The target is a FIST domain-containing protein from a fungus of the family Mycenaceae, and the sequence used here may be just one domain of it.

Target sequence: MNQAFRQAASATVQRLQSKSQIATFLPQRLLLIGQGVAEPSDQVAADLESLAASAQSAATSLLCSSILAGHTSESDDFGDAAIWLGQGAFGKGQEQAVLKSLGLEGGQISSVELSPQTHIPKTVNASSTTPELQSLSAKLAELQDLYCFSLQSDSSDVIYSLVGRSKNGWEGLVGIGTWSDD

The binder is a nanobody of 125 residues, numbered sequentially along the chain rather than by an antibody scheme.

Starting nanobody: QVQLQESGGGLVQPGGSLRLSCAASGLTSDNYVMGWFRQAPGKEREFVAMILLSSGVTDYADSVKGRFTISRDNGKNTVYLQMDSLKPEDTAVYYCAAVLPQPGRLRRPSRWDSWGQGTQVTVSS

Predicted structure:
Amino acid sequence: MNQAFRQAASATVQRLQSKSQIATFLPQRLLLIGQGVAEPSDQVAADLESLAASAQSAATSLLCSSILAGHTSESDDFGDAAIWLGQGAFGKGQEQAVLKSLGLEGGQISSVELSPQTHIPKTVNASSTTPELQSLSAKLAELQDLYCFSLQSDSSDVIYSLVGRSKNGWEGLVGIGTWSDD
Amino acid sequence: QVQLQESGGGLVQPGGSLRLSCAASGLTSDNYVMGWFRQAPGKEREFVAMILLSSGVTDYADSVKGRFTISRDNGKNTVYLQMDSLKPEDTAVYYCAAVLPQPGRLRRPSRWDSWGQGTQVTVSS
């Protein structure tokens, strides 16, 4: 079990909780469950834990804290967590519903482009590849209707959400980029 | 125990170049991150550049992008900092550092385990 991954995901969720009411966090699973959403099965939770751990390994291999914020963030502390949104309408165009499920509101929503080859946000410098990035890319390729967006509020934080659909429901990753980290 | 030895510092005119070297001994694997920090008088130690020895992935402080290049030797125990287009603001003691990979950008000095003694770089007319 990687304690550093738990700390980094917990830092992300604690930062989100300081901004508004937030969904249920399962720190042992690196997993944030949408408001009012039933916990996923143990198998789905394990797959989501693996996704979050893969995202953090990829970020570490590329010298960034969040694979979603990539090299646009100066953060040392905030690692990505998985999100479980369950059933419902959470596809592209439903970014506000995703945010509402995570207890996040307000601010400017912007689309974040994904590499068509790797499915990694273009916030990450494209000239680098690592085995950890390739592993994450393979996991993301299994999701349907994959998209990424950011939320900018009055603070220096930018919240990133990557969302896709599995046969079991909507899932993805959440992360934070920041310019003023202590 | 990791030990780091810097070399290559000196006095140079604005617009000039210097190349710093840092030789590491006692690395317990080939996947260390090595990097450079600098400290001007009365200021905090600040990140300059780093490289992951296993893959060659790099990161740079904004103030040095396009002017400084970090690289590594084939043996993965020596890193270099090529410093071009030097400015008076680059005057500082430059420290080599090393750490095993961990989550984060690793830009804070407190994230690093091993440090060299430092080498002075002075950019002056």

The site on the target includes a helix bearing Ala4 and Phe5, the stretch from Thr60 to Ser65, and a loop carrying His71 and the acidic Asp76 and Asp77. The nanobody meets it mainly through its CDR2 and CDR3 loops. All structures and outcomes here come from computational prediction, not measurement. Each variant is compared with the current lead, which at first is the starting nanobody.

What would you expect from asparagine in place of Gly104 and lysine in place of Arg105, both in the binder's CDR3? Prediction: weaker binding, likely. Gly104 only grazes the target, while Arg105 hydrogen-bonds to the backbone of target Leu63 and Ser73 and rests against Cys64 and His71. The variant cannot be placed reliably, and the two substitutions' effects cannot be separated.

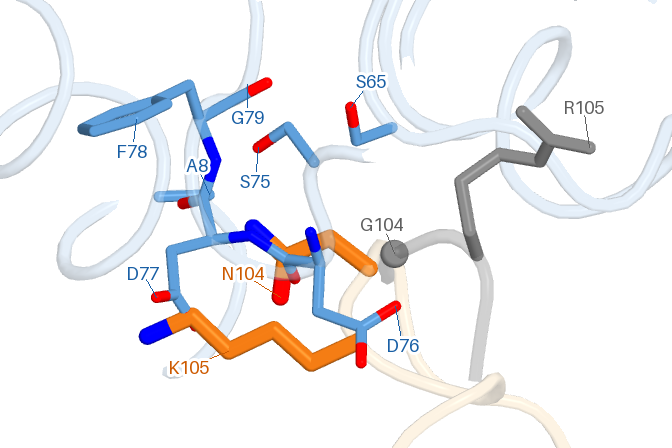
Asn104 and Lys105 laid onto the earlier pose near target Ser65 and Asp76, with old side chains gray, new ones orange and target residues blue. Throughout, dashed lines are the polar contacts of just the one model drawn; the text counts only contacts that most of the models share.

Hypothetically, would tyrosine in place of Arg105 make the binder worse or better? Prediction: much worse. Arginine's contacts along the target loop give way to an uncertain pose. A rigid ring may fit poorly where a flexible chain lay.

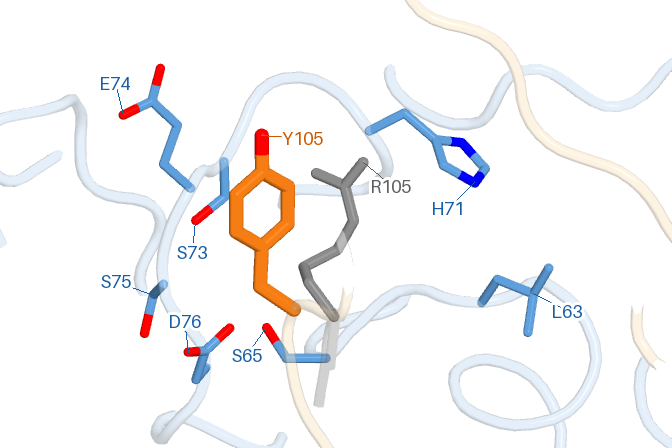
Tyrosine in place of Arg105, with target Leu63, His71, Ser73 and Asp76.

Pick the word for binding with arginine in place of CDR3's Pro101: stronger or weaker? Prediction: weaker. Proline just brushes target Thr60, and with arginine no dependable pose emerges. A long, charged side chain perhaps suits this spot poorly.

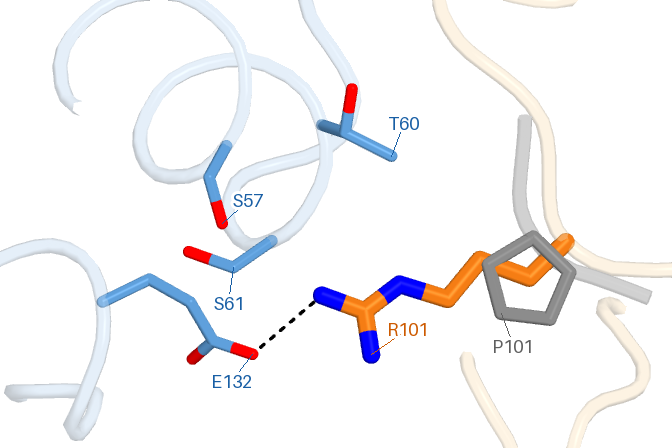
Arginine in place of Pro101, with target Thr60, Ser61 and Glu132.

What would you expect from phenylalanine in place of Leu52, in CDR2? Prediction: much weaker binding. Leucine rests on target Ser61, whereas the variant finds no convincing position. Phenylalanine is also hydrophobic, so its bulk is the likelier problem.

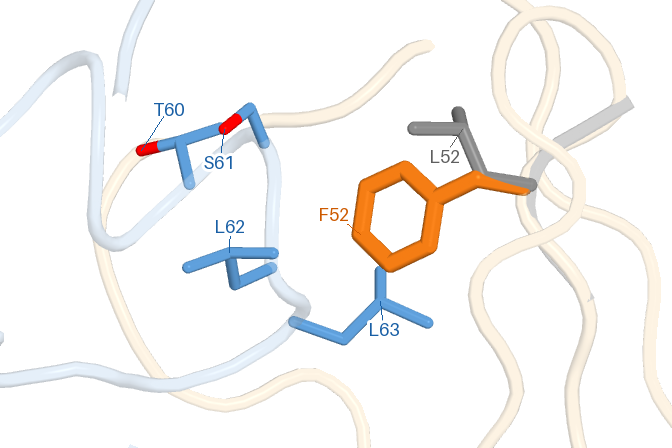
Phenylalanine in place of Leu52, laid onto the earlier pose by target Ser61 and Leu63.

Would glycine in place of Arg105 leave the binder worse or better? Prediction: better, and this variant becomes the current lead. Arginine's side-chain contacts vanish, but the main chain at 105 still hydrogen-bonds to target Asp76, backbone to backbone. Binder Arg111 gains a salt bridge to target Asp77, and binder Leu52 leaves target Ser61. Glycine's small size and flexibility may let CDR3 settle more comfortably against the acidic loop.

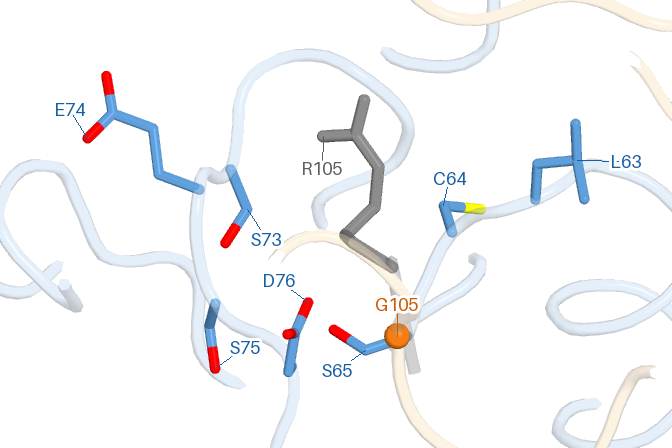
Glycine in place of Arg105, with target Leu63, Cys64 and Asp76.

Is binding stronger or weaker with tryptophan in place of Leu52 and histidine in place of CDR3's Arg107? Prediction: far weaker. In the current lead, Leu52 touches target Leu63, while Arg107 lies against target Glu74 and bonds through its backbone to Asp76. The variant's placement is unreliable. Extra bulk at 52 or lost positive charge at 107 could each be responsible.

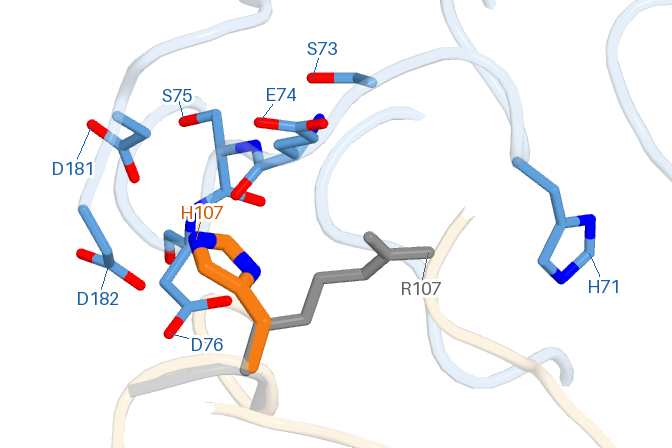
Histidine in place of Arg107, laid onto the earlier pose near target Glu74 and Asp76.

What should happen with tyrosine in place of Pro103, in CDR3? Prediction: much weaker binding. Proline sits against Ala4 and Phe5 of the target helix, and no trustworthy pose is found with tyrosine. The contacts do not reveal why.

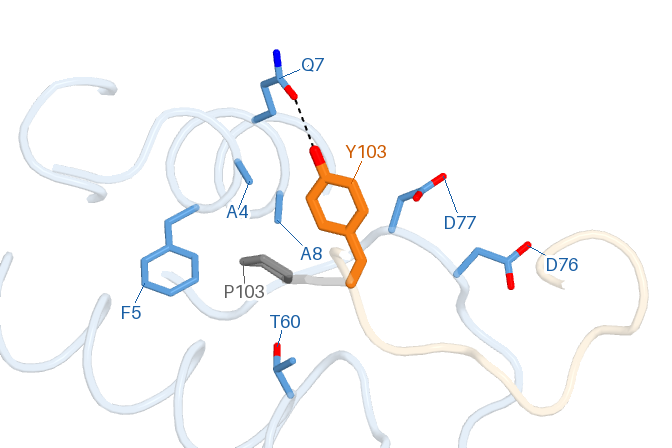
Tyrosine in place of Pro103, with target Ala4, Phe5 and Ala8.

Hypothetically, would serine in place of Leu52 make the binder worse or better? Prediction: better, so the serine joins Gly105 in the current lead. Leucine leaned on target Leu63, which serine hardly reaches. Gaining from less contact, after both aromatic variants fared badly, suggests that position 52 has little room to spare.

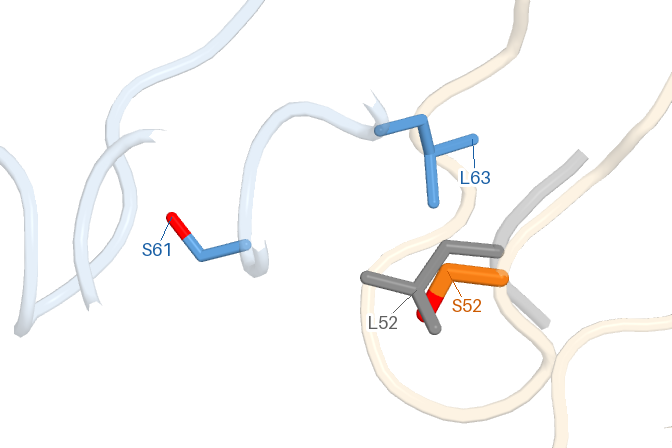
Serine in place of Leu52, with target Ser61 and Leu63.

Which word fits binding with alanine in place of CDR2's Ser55 and lysine in place of Gly104: stronger or weaker? Prediction: weaker, by a wide margin. Ser55 only skims target Ser61, and Gly104 lies lightly against target Thr60, Cys64, Ser65 and Asp76. The variant has no settled pose. Lysine might crowd glycine's neighbors, though this pair cannot establish that.

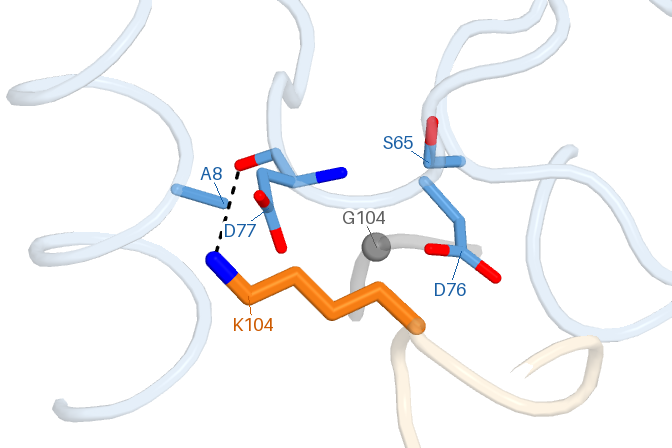
Lysine in place of Gly104, with target Ser65, Asp76 and Asp77.

What would you expect from tyrosine in place of Pro103 now that the binder carries Ser52? Prediction: weaker binding, likely. Proline touches both Ala4 and Phe5 of the target, but tyrosine keeps only Ala4. In this setting the larger side chain buys no extra contact.

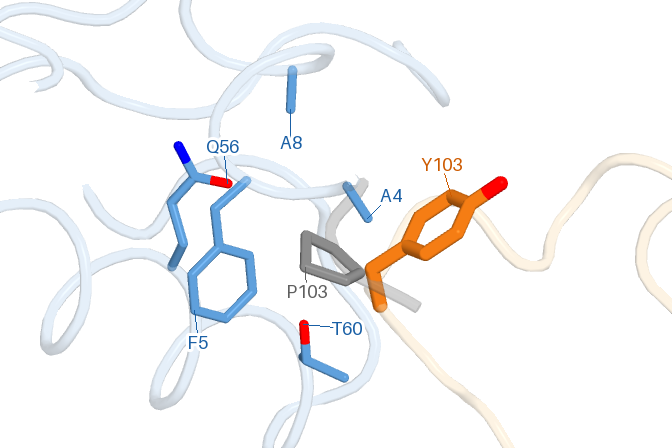
Tyrosine in place of Pro103, with target Ala4, Phe5 and Thr60.

Would leucine in place of Pro101 make the binder worse or better? Prediction: better, and Leu101 is carried forward. Both residues lie against target Thr60, so the contacts offer no clear explanation. Leucine may cover that surface more snugly, or free the backbone from proline's constraint without bringing arginine's length and charge.

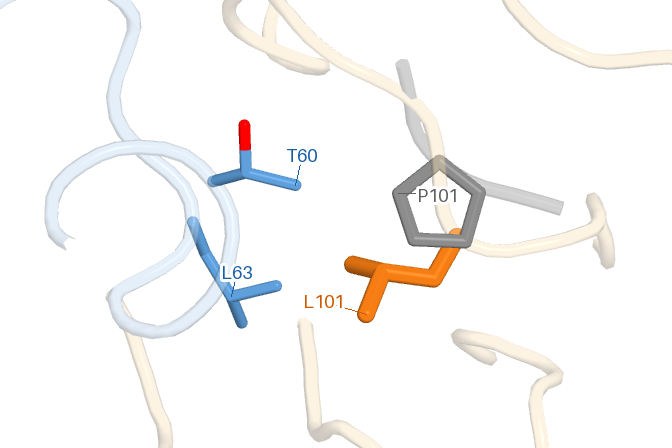
Leucine in place of Pro101, with target Thr60 and Leu63.

Stronger or weaker: how is binding with tyrosine in place of Pro103 and asparagine in place of CDR3's Arg108? Prediction: stronger, and both substitutions enter the current lead. Tyrosine keeps proline's contacts with target Ala4 and Phe5, adds Ala8 and Ser65, and hydrogen-bonds to the backbone of Asp76. Asn108 gives up arginine's salt bridges to target Asp76 and Asp77 but retains the main-chain bond to Asp76.

Nearby, binder Leu101 reaches target Leu63, and the backbones of binder Gln102 and Gly104 bond to target Asn2 and Thr60 respectively, while binder Gly105 loses its bond to Asp76. Since tyrosine fared poorly twice before, its fit seems to depend on Leu101, Asn108 or both. Neither new substitution can take the credit alone.

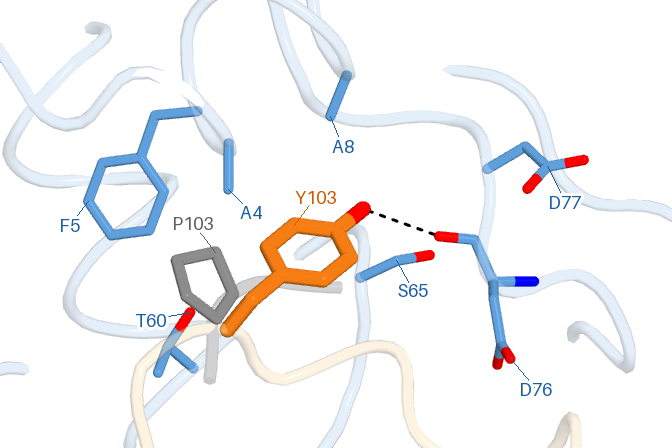
Tyrosine in place of Pro103, with target Ala4, Phe5, Ala8, Ser65 and Asp76.

What would you expect from serine in place of Tyr103 and lysine in place of Gly104? Prediction: much weaker binding. Serine only grazes the helix that tyrosine covered. Lysine touches target Asp76 but lacks glycine's backbone bonds to target Thr60 and Cys64. Binder Leu101, Gln102 and Leu106 also lose contacts, suggesting that the pair unseats much of CDR3.

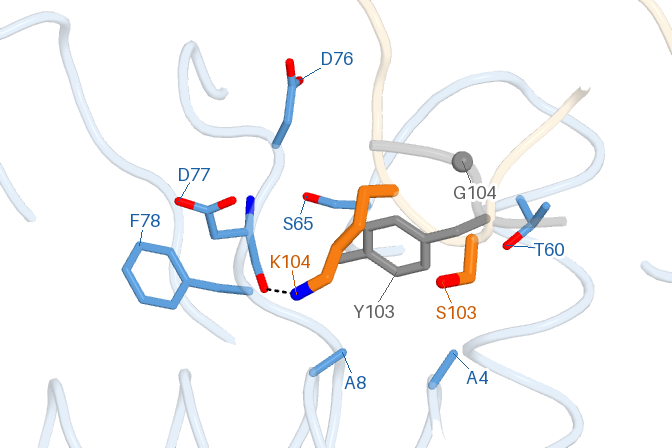
Ser103 and Lys104, with target Ala4, Ala8, Thr60 and Asp76.

Hypothetically, would leucine in place of CDR2's Val57 make the binder worse or better? Prediction: worse. Valine touches both Leu62 and Leu63 of the target, while leucine keeps only Leu62, and binder Asp59 parts from target His71. Valine's compact shape apparently suits this hydrophobic patch better.

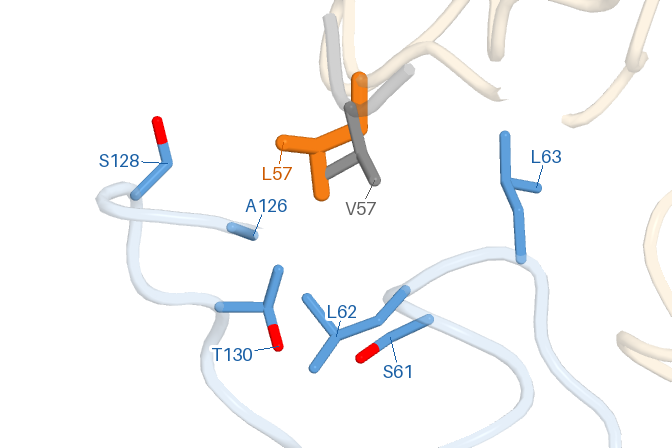
Leucine in place of Val57, with target Leu62 and Leu63.

Pick the word for binding with phenylalanine in place of Leu101: stronger or weaker? Prediction: far weaker. Leucine spans target Thr60 and Leu63, but the phenylalanine variant cannot be positioned with any certainty. Taken with arginine's result, this suggests a space for a medium-sized aliphatic side chain.

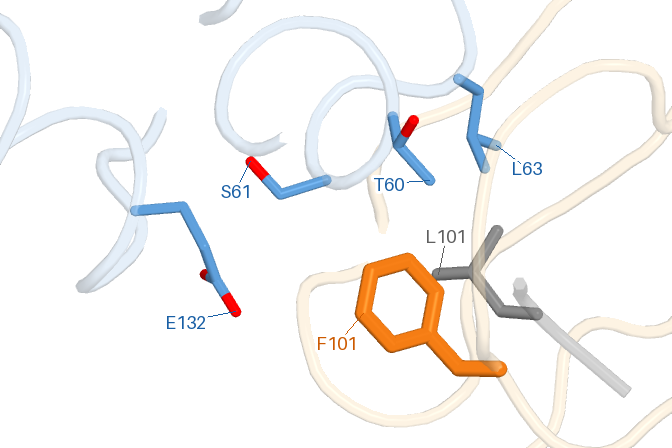
Phenylalanine in place of Leu101, with target Thr60 and Leu63.

What should follow from glutamate in place of CDR2's Asp59 and asparagine in place of Tyr103? Prediction: much weaker binding. Glutamate keeps aspartate's contact with target His71 and adds Leu63. Asparagine touches target Phe5 and hydrogen-bonds to Thr60, but gives up tyrosine's other contacts. Binder Gly105 regains a bond to target Asp76, while binder Leu101, Gln102 and Gly104 each lose a contact. The missing ring is a plausible cause, though glutamate may contribute.

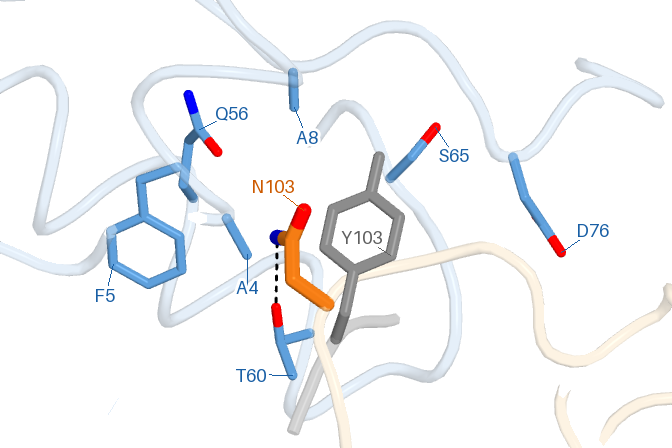
Asparagine in place of Tyr103, with target Phe5, Thr60 and Asp76.

Would lysine in place of Gly104, on its own, make the binder worse or better? Prediction: much worse. The backbone bonds to target Thr60 and Cys64 disappear, and lysine scarcely meets target Asp76 despite their opposite charges. Binder Tyr103 trades target Ala8 for Thr60, and binder Gly105 bonds to Asp76, but binder Leu101 and Gln102 lose target Leu63 and Asn2. Glycine probably permits a close backbone approach that a side chain obstructs.

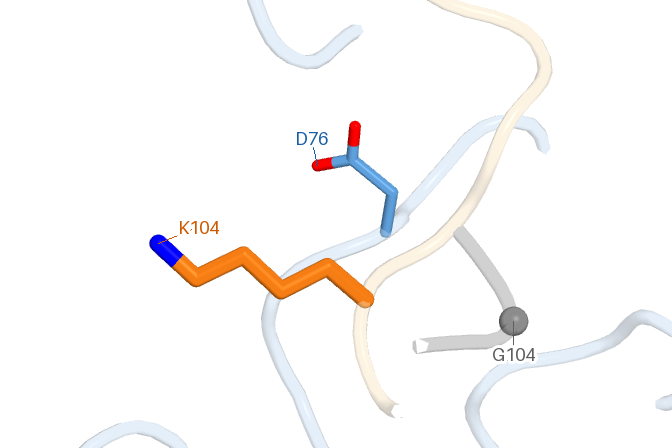
Lysine in place of Gly104 beside target Asp76, with the old binder laid onto the new pose.

Is binding stronger or weaker with arginine in place of both Gly105 and Asn108? Prediction: weaker. Where glycine made only light contact, Arg105 lies against target Cys64 and His71 and bonds to His71, Ser73 and Asp76. Arg108 swaps asparagine's backbone bond for salt bridges to target Asp76 and Asp77, and binder Tyr103 reaches target Asp77 and Gly79. Yet binder Asp59, Leu101 and Gln102 lose their hold on target His71, Leu63 and Asn2. Together, the arginines may favor the acidic loop at the expense of the wider fit.

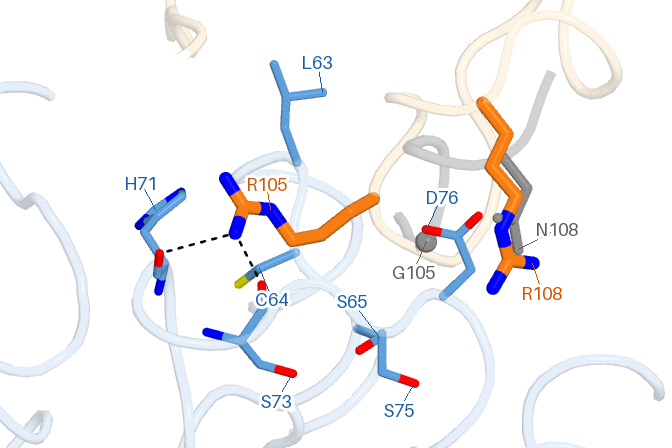
Arg105 and Arg108, with target Cys64, His71, Ser73 and Asp76.

The best design overall carries Ser52, Leu101, Tyr103, Gly105 and Asn108. It is predicted to bind far better than the starting nanobody, with a confidently modelled interface.

Final nanobody: QVQLQESGGGLVQPGGSLRLSCAASGLTSDNYVMGWFRQAPGKEREFVAMISLSSGVTDYADSVKGRFTISRDNGKNTVYLQMDSLKPEDTAVYYCAAVLLQYGGLRNPSRWDSWGQGTQVTVSS

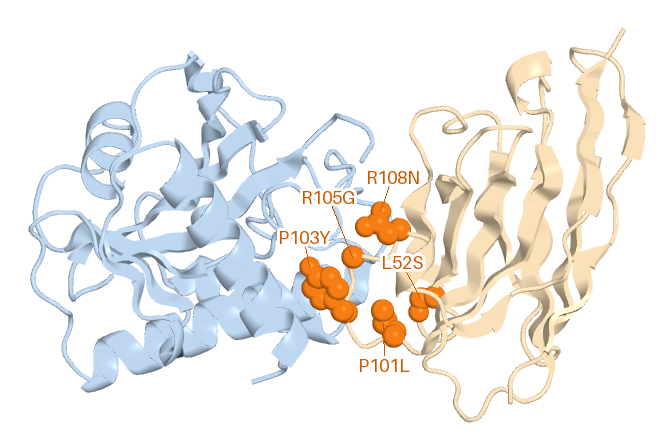
The final complex, with the target pale blue, the binder pale orange and the side chains that differ from the start as orange spheres.

Against this target, the predictions favor a CDR3 that lays its backbone close to the surface. Binder Gly104 bonds to target Thr60 and Cys64, the main chain of binder residues 106 to 108 holds target Asp76, and binder Arg111 supplies salt bridges to Asp76 and Asp77. Glycine is preferred at both 104 and 105. The target's Thr60, Leu62 and Leu63 favor modest hydrophobic partners, with leucine at binder position 101, valine at 57, and Met50 also resting on Leu63. Position 52 does best small. Tyrosine at 103 covers the target helix well, but was favored only alongside Leu101 and Asn108.

The predictions argue against aromatic rings at binder positions 52, 101 and 105, arginine at 101, leucine at 57 and lysine at 104. They also caution against adding positive charge simply because the site is acidic, since the preferred design has fewer arginines than the start.